# Fitting a nanobody to the side of a helix bundle

A helical surface that mixes charged side chains with exposed hydrophobic ones sets a binder two tasks at once. It has to cover the greasy groups, and it has to leave the neighbouring charges with either water or a suitable partner. The target here, a four helix bundle protein from Flavobacteriia, has such a surface.

Target sequence: MNVYRSTEAIRDLLDIAEIYSDRCYYRGFPREGDEFLSIARRIYNRFEEVSKGNRQNETRAWSALHHTLSRCERRADHLRKLQIIDKEELLFIRECMEEVHKYIRRYFAKRDAPDWRRGA

Starting nanobody sequence: QVQLQESGGGLVQAGGSLRLSCAASGGTSSIKTMGWFRQAPGKEREFVAASPRYVNYTYYADSVRGRFTISRDNAKNTVYLEMNSLKPEDTAVYYCAASRRLKGLIRRPSDVDFWGQGTQVTVSS

The two are predicted to dock like this:
């Protein structure tokens, strides 16, 4: 399981969230900027939590990350509707989130896969 | 490894114009920001301009704002610096710079992950 691509995507998402939040403030949308930056920071924190591998809270941690990604997508769509970001910028946000979604899907597929000795 | 190749430097009279190019090769998908620094004789290398890859905005040092324009061709992995209204104090070696991060943008030499070899720009009185 390759975590490098999802880590890079989350770092990129956090970097652009700082930039887009500043743009939101300049254009008179400080609440929207704060919200987007807060969601990006939460994605980073939740990803770090799941990466540390606490088995007892594993399902809850992954579910929380997935929910936060969904909120991030809706907030990014909102920034596009306000024309704070353009279509290319929205596409990049979606690509970052897709890398994290791929990682989540692969993690659950591996965890839920039949034991080779039982079902192979 | 990322390699940066500058071109377009030379000698020009004050008030003139030059266009620098920097083509990136080798692992270019890791590059998030490209830009330019310059170093005049006896001075430290200083920031000139930066263009983050996925952000529709560009950054300039105050000393060049309004005279220089940075642009990029993503298909060619190339960044350009159009320099207009050149002054003798713009005389320097101009270095292409690249970073793997969008955060912080390229503003200090320590923010740079990859350097070009430099191209000389000389502005005569």
């Amino acid at each position: 399981m390759n975590v490098y691509r999802s880590t890079e995507a989350i770092r990129d998402l956090l970097d652009i969230a700082e930039i887009y939040s500043d743009r939101c403030y300049y254009r008179g949308f400080p609440r929207e900027g704060d919200e987007f930056l807060s969601i990006a920071r939460r994605i980073y924190n939740r990803f770090e939590e799941v990466s540390k591998g606490n088995r007892q809270n594993e399902t809850r941690a992954w579910s929380a990350l997935h929910h936060t990604l969904s909120r991030c997508e809706r907030r990014a769509d909102h920034l596009r509707k306000l024309q704070i970001i353009d279509k290319e910028e929205l596409l990049f946000i979606r690509e970052c989130m897709e890398e994290v979604h791929k990682y989540i899907r692969r993690y659950f597929a591996k965890r839920d896969a039949p034991d080779w000795r039982r079902g192979a | 490894q990322v390699q940066l190749q500058e071109s377009g430097g030379g000698l020009v009279q004050a008030g003139g114009s030059l266009r620098l190019s920097c083509a990136a090769s080798g692992g270019t998908s890791s590059i998030k920001t490209m830009g330019w620094f310059r170093q005049a004789p006896g001075k430290e290398r200083e920031f000139v301009a930066a263009s983050p890859r996925y952000v529709n905005y560009t950054y300039y040092a105050d000393s060049v704002r309004g005279r220089f324009t940075i642009s990029r061709d993503n298909a060619k992995n190339t960044v350009y610096l159009e320099m207009n209204s050149l002054k003798p104090e713009d005389t320097a070696v101009y270095y292409c710079a690249a970073s793997r991060r969008l955060k912080g943008l390229i503003r200090r030499p320590s923010d740079v992950d990859f350097w070009g070899q430099g191209t000389q720009v000389t502005v005569s009185s």

Every structure and effect described here comes from computational prediction, and none from a binding experiment. Residues are numbered sequentially along each chain, without an antibody numbering scheme. Each mutant is built on, and compared with, the best design so far, called the current lead.

## The nanobody's CDR2 and CDR3 loops

Y54V/N56K, a double change in CDR2, is predicted to impair binding. It trades an aromatic ring for a small branched side chain and adds a positive charge. Neither the starting nanobody nor this mutant is placed reliably on the target, so no contact can explain the result.

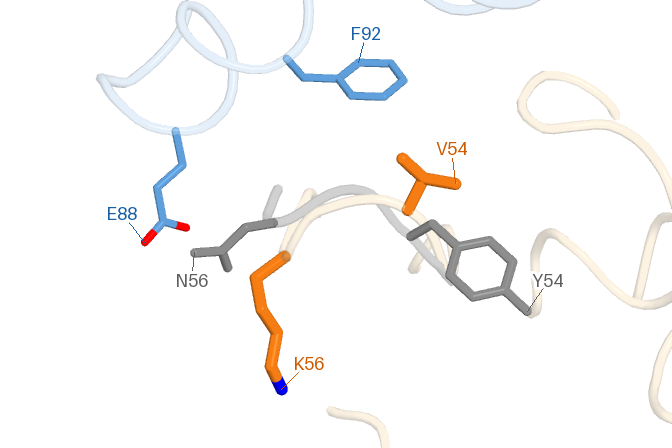
Y54V/N56K near target Glu88 and Phe92, with the old binder laid onto the new pose, old side chains in gray, new ones in orange and target residues in blue. Throughout, dashed lines are the polar contacts of just the one model drawn; the text goes by what most predictions agree on, which may be fewer bonds.

With V55Y/Y59I, the modelled interaction gets weaker. CDR2 gains a ring at one position and loses one at another, but the docking remains uncertain and the two effects cannot be separated.

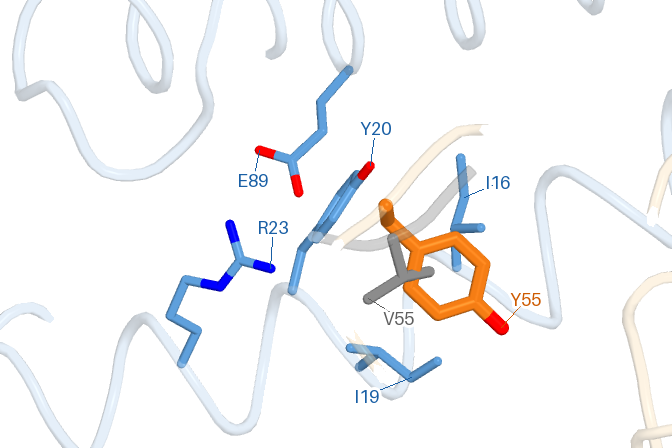
V55Y beside target Ile16, Ile19, Tyr20, Arg23 and Glu89.

N56Y also weakens the modelled interaction. A small amide gives way to a bulky phenol, with no dependable geometry to show why that costs anything.

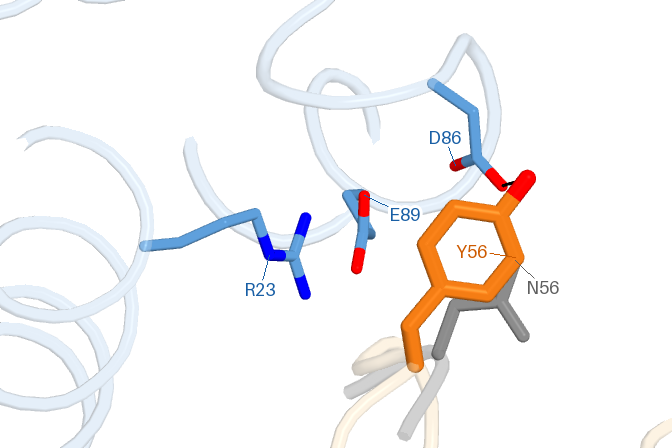
N56Y with target Arg23, Asp86 and Glu89.

Y54S/R101G is predicted to impair binding. It strips a large side chain from each of CDR2 and CDR3, and the nanobody still has no settled position.

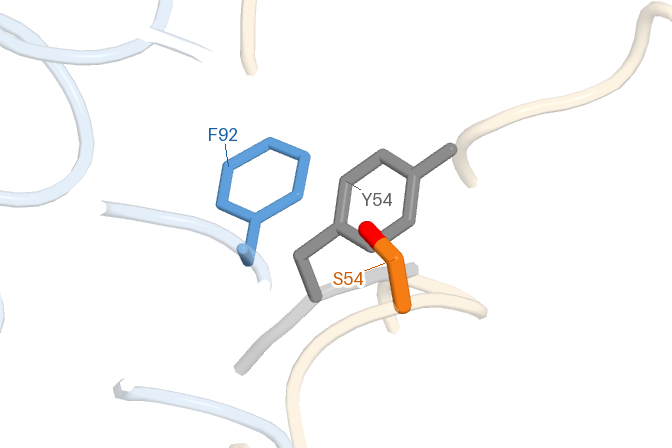
The Y54S change next to target Phe92.

V55K makes the computed interaction weaker. A lysine might seem a natural partner for a target with many acidic residues, but adding one here yields no trustworthy complex.

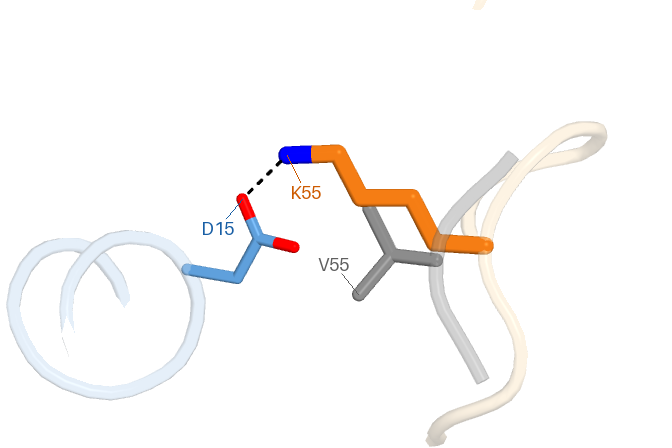
V55K and target Asp15, with the old binder superimposed on the new pose.

Y59G leaves predicted binding about the same. Because both versions dock uncertainly, losing this ring says little about what it would do in a well-formed interface.

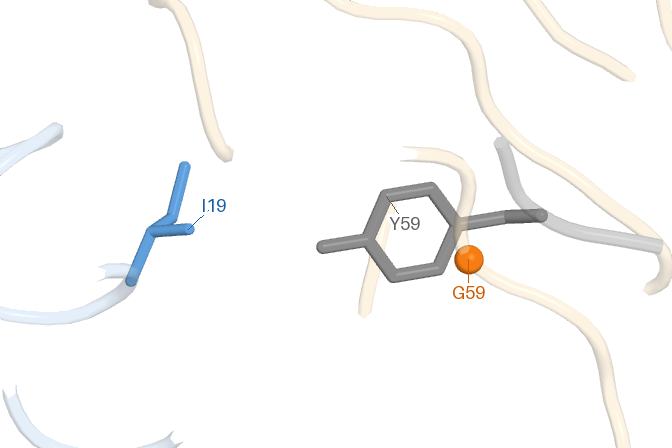
Y59G near target Ile19.

R101T likewise makes little difference to the modelled interaction. CDR3 loses a positive charge, but there are no reliable contacts to compare.

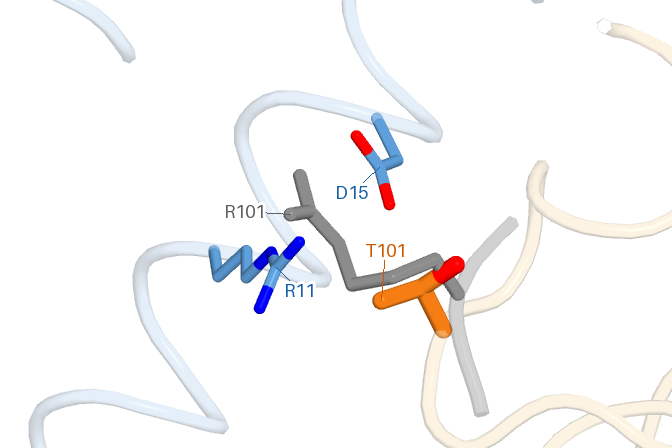
R101T with target Arg11 and Asp15.

Y54S, now on its own, is predicted to impair binding. Serine keeps a hydroxyl and discards the ring, though the placement is too doubtful to say what the ring was doing.

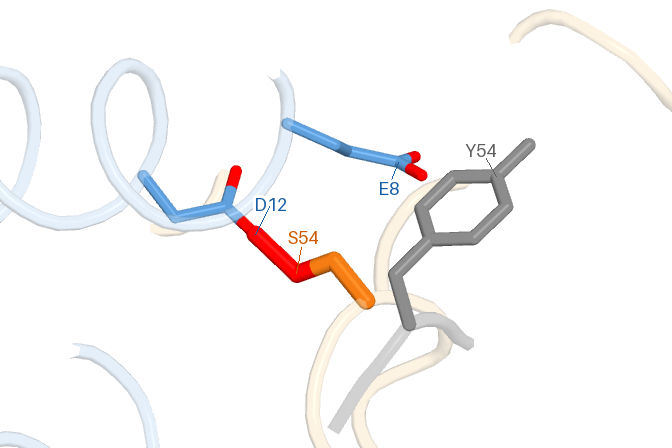
Y54S near target Glu8 and Asp12, with the old binder overlaid on the new pose.

R101E/K103N gives a weaker modelled interaction. CDR3 loses two positive charges and gains a negative one, again without a dependable pose. The starting sequence remains the current lead.

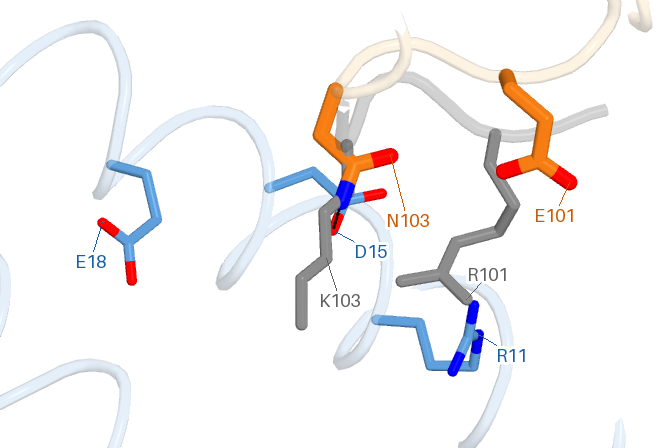
R101E/K103N beside target Arg11, Asp15 and Glu18.

## CDR3 and the surface around target Asp15

With L102I, the modelled interaction gets far stronger, and this mutant becomes the current lead. Where there was no reliable placement, the nanobody's Ile102 now nestles against target Asp12, Asp15, Ile16 and Phe92. Leucine and isoleucine are isomers of similar hydrophobicity, so the difference probably lies in shape. Isoleucine branches closer to the backbone, which may both restrain the loop and fit this patch better.

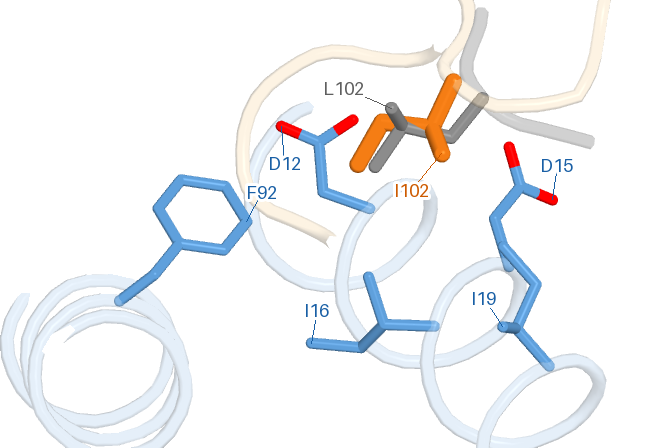
L102I among target Asp12, Asp15, Ile16, Ile19 and Phe92.

I102L/R107E is predicted to impair binding. In the current lead, the nanobody's Arg107 forms salt bridges with target Asp15 and Glu18. Glutamate gives up both and puts a negative charge near Glu18, while leucine at 102 loses touch with target Ile16. Elsewhere, the nanobody's Val55 comes away from target Ile16 and Tyr20, and its Lys103 loses a backbone hydrogen bond to Asp15 while gaining contact with Glu18. Repulsion and poorer packing could both contribute, and neither change is kept.

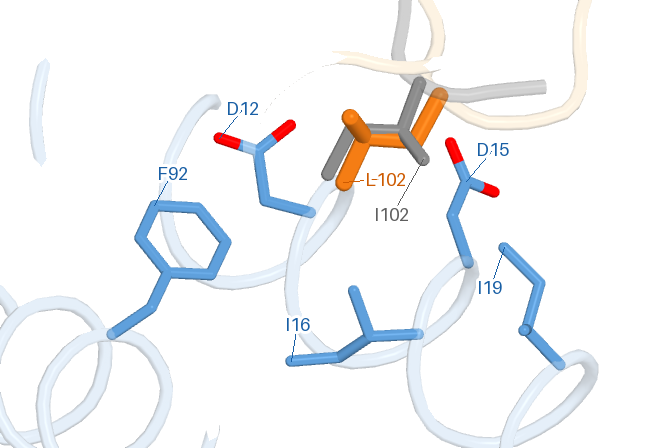
The I102L change with target Asp12, Asp15, Ile16, Ile19 and Phe92.

R101S makes the modelled interaction far weaker. The nanobody's Arg101 lies along target Arg11 and forms a salt bridge with Asp15; with serine, the complex no longer has a reliable arrangement. This suggests that the arginine is an anchor, and it stays. R101T may have been harmless earlier because there was no settled interface to lose: the effect of a change depends on the sequence around it.

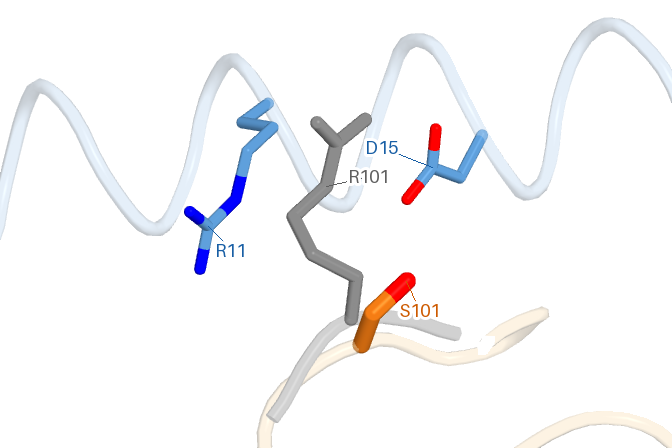
R101S beside target Arg11 and Asp15.

## CDR1, CDR2 and the surface around target Phe92 and Arg23

T33A/Y54H is predicted to improve binding, and both changes enter the current lead. Position 33, in CDR1, makes no consistent target contact as either residue. In CDR2, histidine rests against target Phe92 as tyrosine did, and adds a hydrogen bond from its backbone to target Tyr20. That bond may help, but it does not persist in later models. An indirect effect of alanine is also possible, so neither change can take the credit alone.

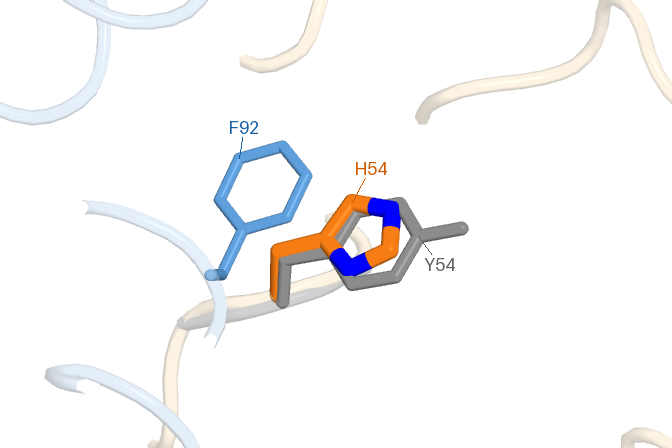
The Y54H change against target Phe92.

Y57E strengthens the modelled interaction and is carried forward. The nanobody's tyrosine only grazes target Arg23, whereas glutamate forms a salt bridge with it and also lies against target Ile19. The new carboxylate comes close to target Glu89, but the gains apparently outweigh that repulsion. Even a mostly acidic site can favor an acid placed opposite one of its basic residues.

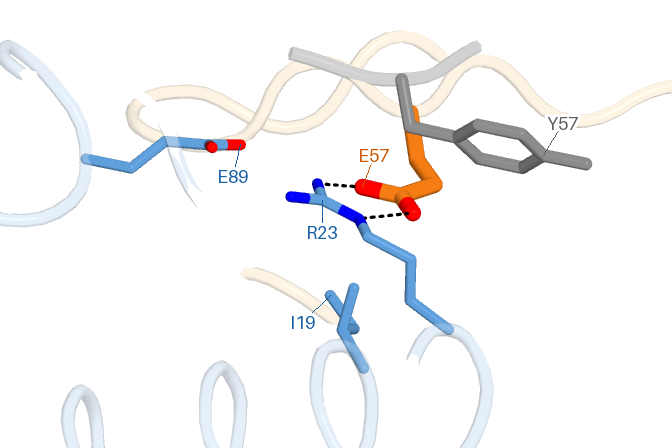
Y57E with target Ile19, Arg23 and Glu89.

## Target Ile16 and the acidic side chains on either side

I102L, this time alone, weakens the modelled interaction, so isoleucine stays. Leucine keeps the contacts with target Asp12 and Asp15, including the backbone hydrogen bond to Asp15, but loses those with Ile16 and Phe92. The nanobody's Glu57 is no longer close to target Glu89, yet that does not make up the loss. This supports the inference that isoleucine's shape fits the hydrophobic patch better.

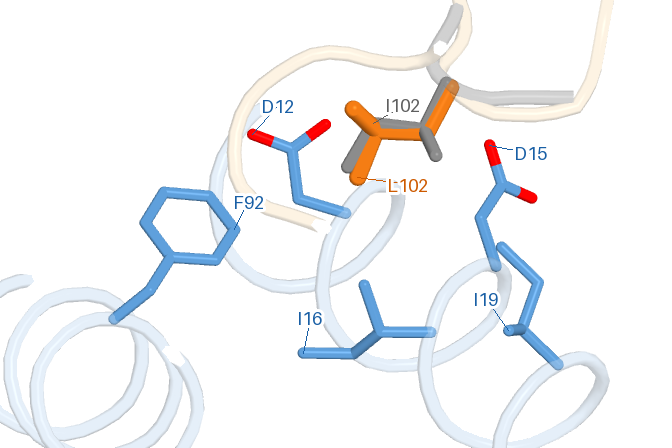
I102L amid target Asp12, Asp15, Ile16, Ile19 and Phe92.

N56D/K103Q is predicted to impair binding and is not kept. The nanobody's Asn56 hydrogen-bonds to target Asp86 and meets Glu89 through packing and a backbone hydrogen bond. Aspartate loses these contacts and brings a negative charge near both acids. At 103, glutamine retains contact with target Asp15 and Ile19, but replaces lysine's salt bridge to Glu18 with a hydrogen bond. Both changes plausibly worsen the charge match, though their shares are unknown.

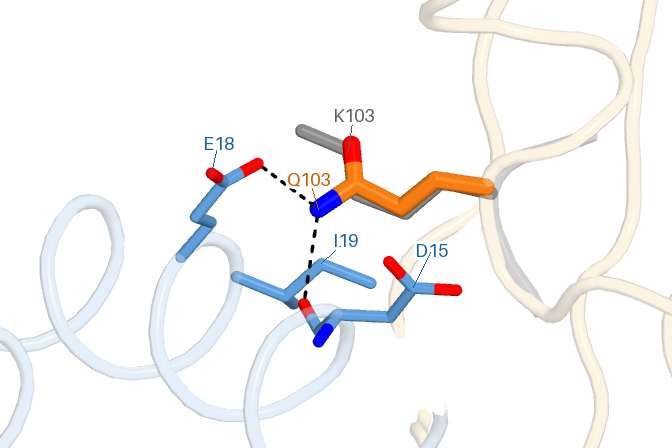
The K103Q change with target Asp15, Glu18 and Ile19.

## The interface as a whole

The best design is T33A/Y54H/Y57E/L102I. Its predicted binding is far better than that of the starting nanobody, and its interface is modelled with confidence.

Final sequence: QVQLQESGGGLVQAGGSLRLSCAASGGTSSIKAMGWFRQAPGKEREFVAASPRHVNETYYADSVRGRFTISRDNAKNTVYLEMNSLKPEDTAVYYCAASRRIKGLIRRPSDVDFWGQGTQVTVSS

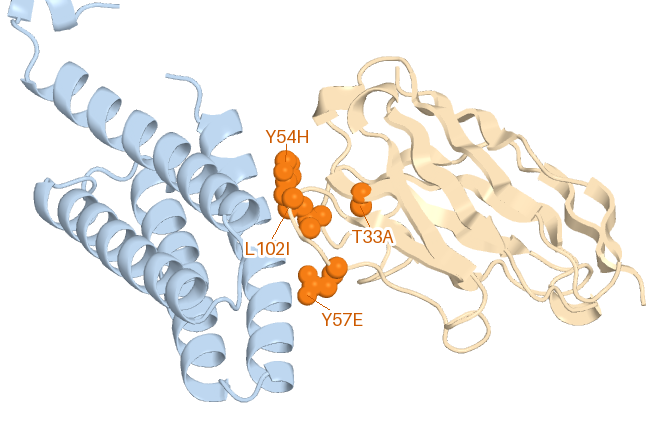
The final complex, with the target in pale blue, the nanobody in pale orange and the T33A/Y54H/Y57E/L102I side chains as orange spheres.

The predictions favor a positively charged CDR3 built around a precisely shaped hydrophobic residue. The nanobody's Ile102 reaches target Ile16 and Phe92, while its Arg101, Lys103 and Arg107 pair with target Asp15, Glu18 or both. The evidence is clearest for Ile102 and Arg101, each tested alone. In CDR1, Lys32 bridges to target Glu8 and Asp12, although no mutant tests it.

In CDR2, the models favor a ring such as histidine at 54 against target Phe92, and a compact hydrophobic valine at 55 against Ile16, Ile19 and Tyr20. They also favor a neutral hydrogen-bonding side chain at 56 beside target Asp86 and Glu89, and glutamate at 57 opposite Arg23. They argue against leucine at 102 and serine at 101 and, less directly because the changes came in pairs, against acids at 56 or 107 and loss of the charge at 103.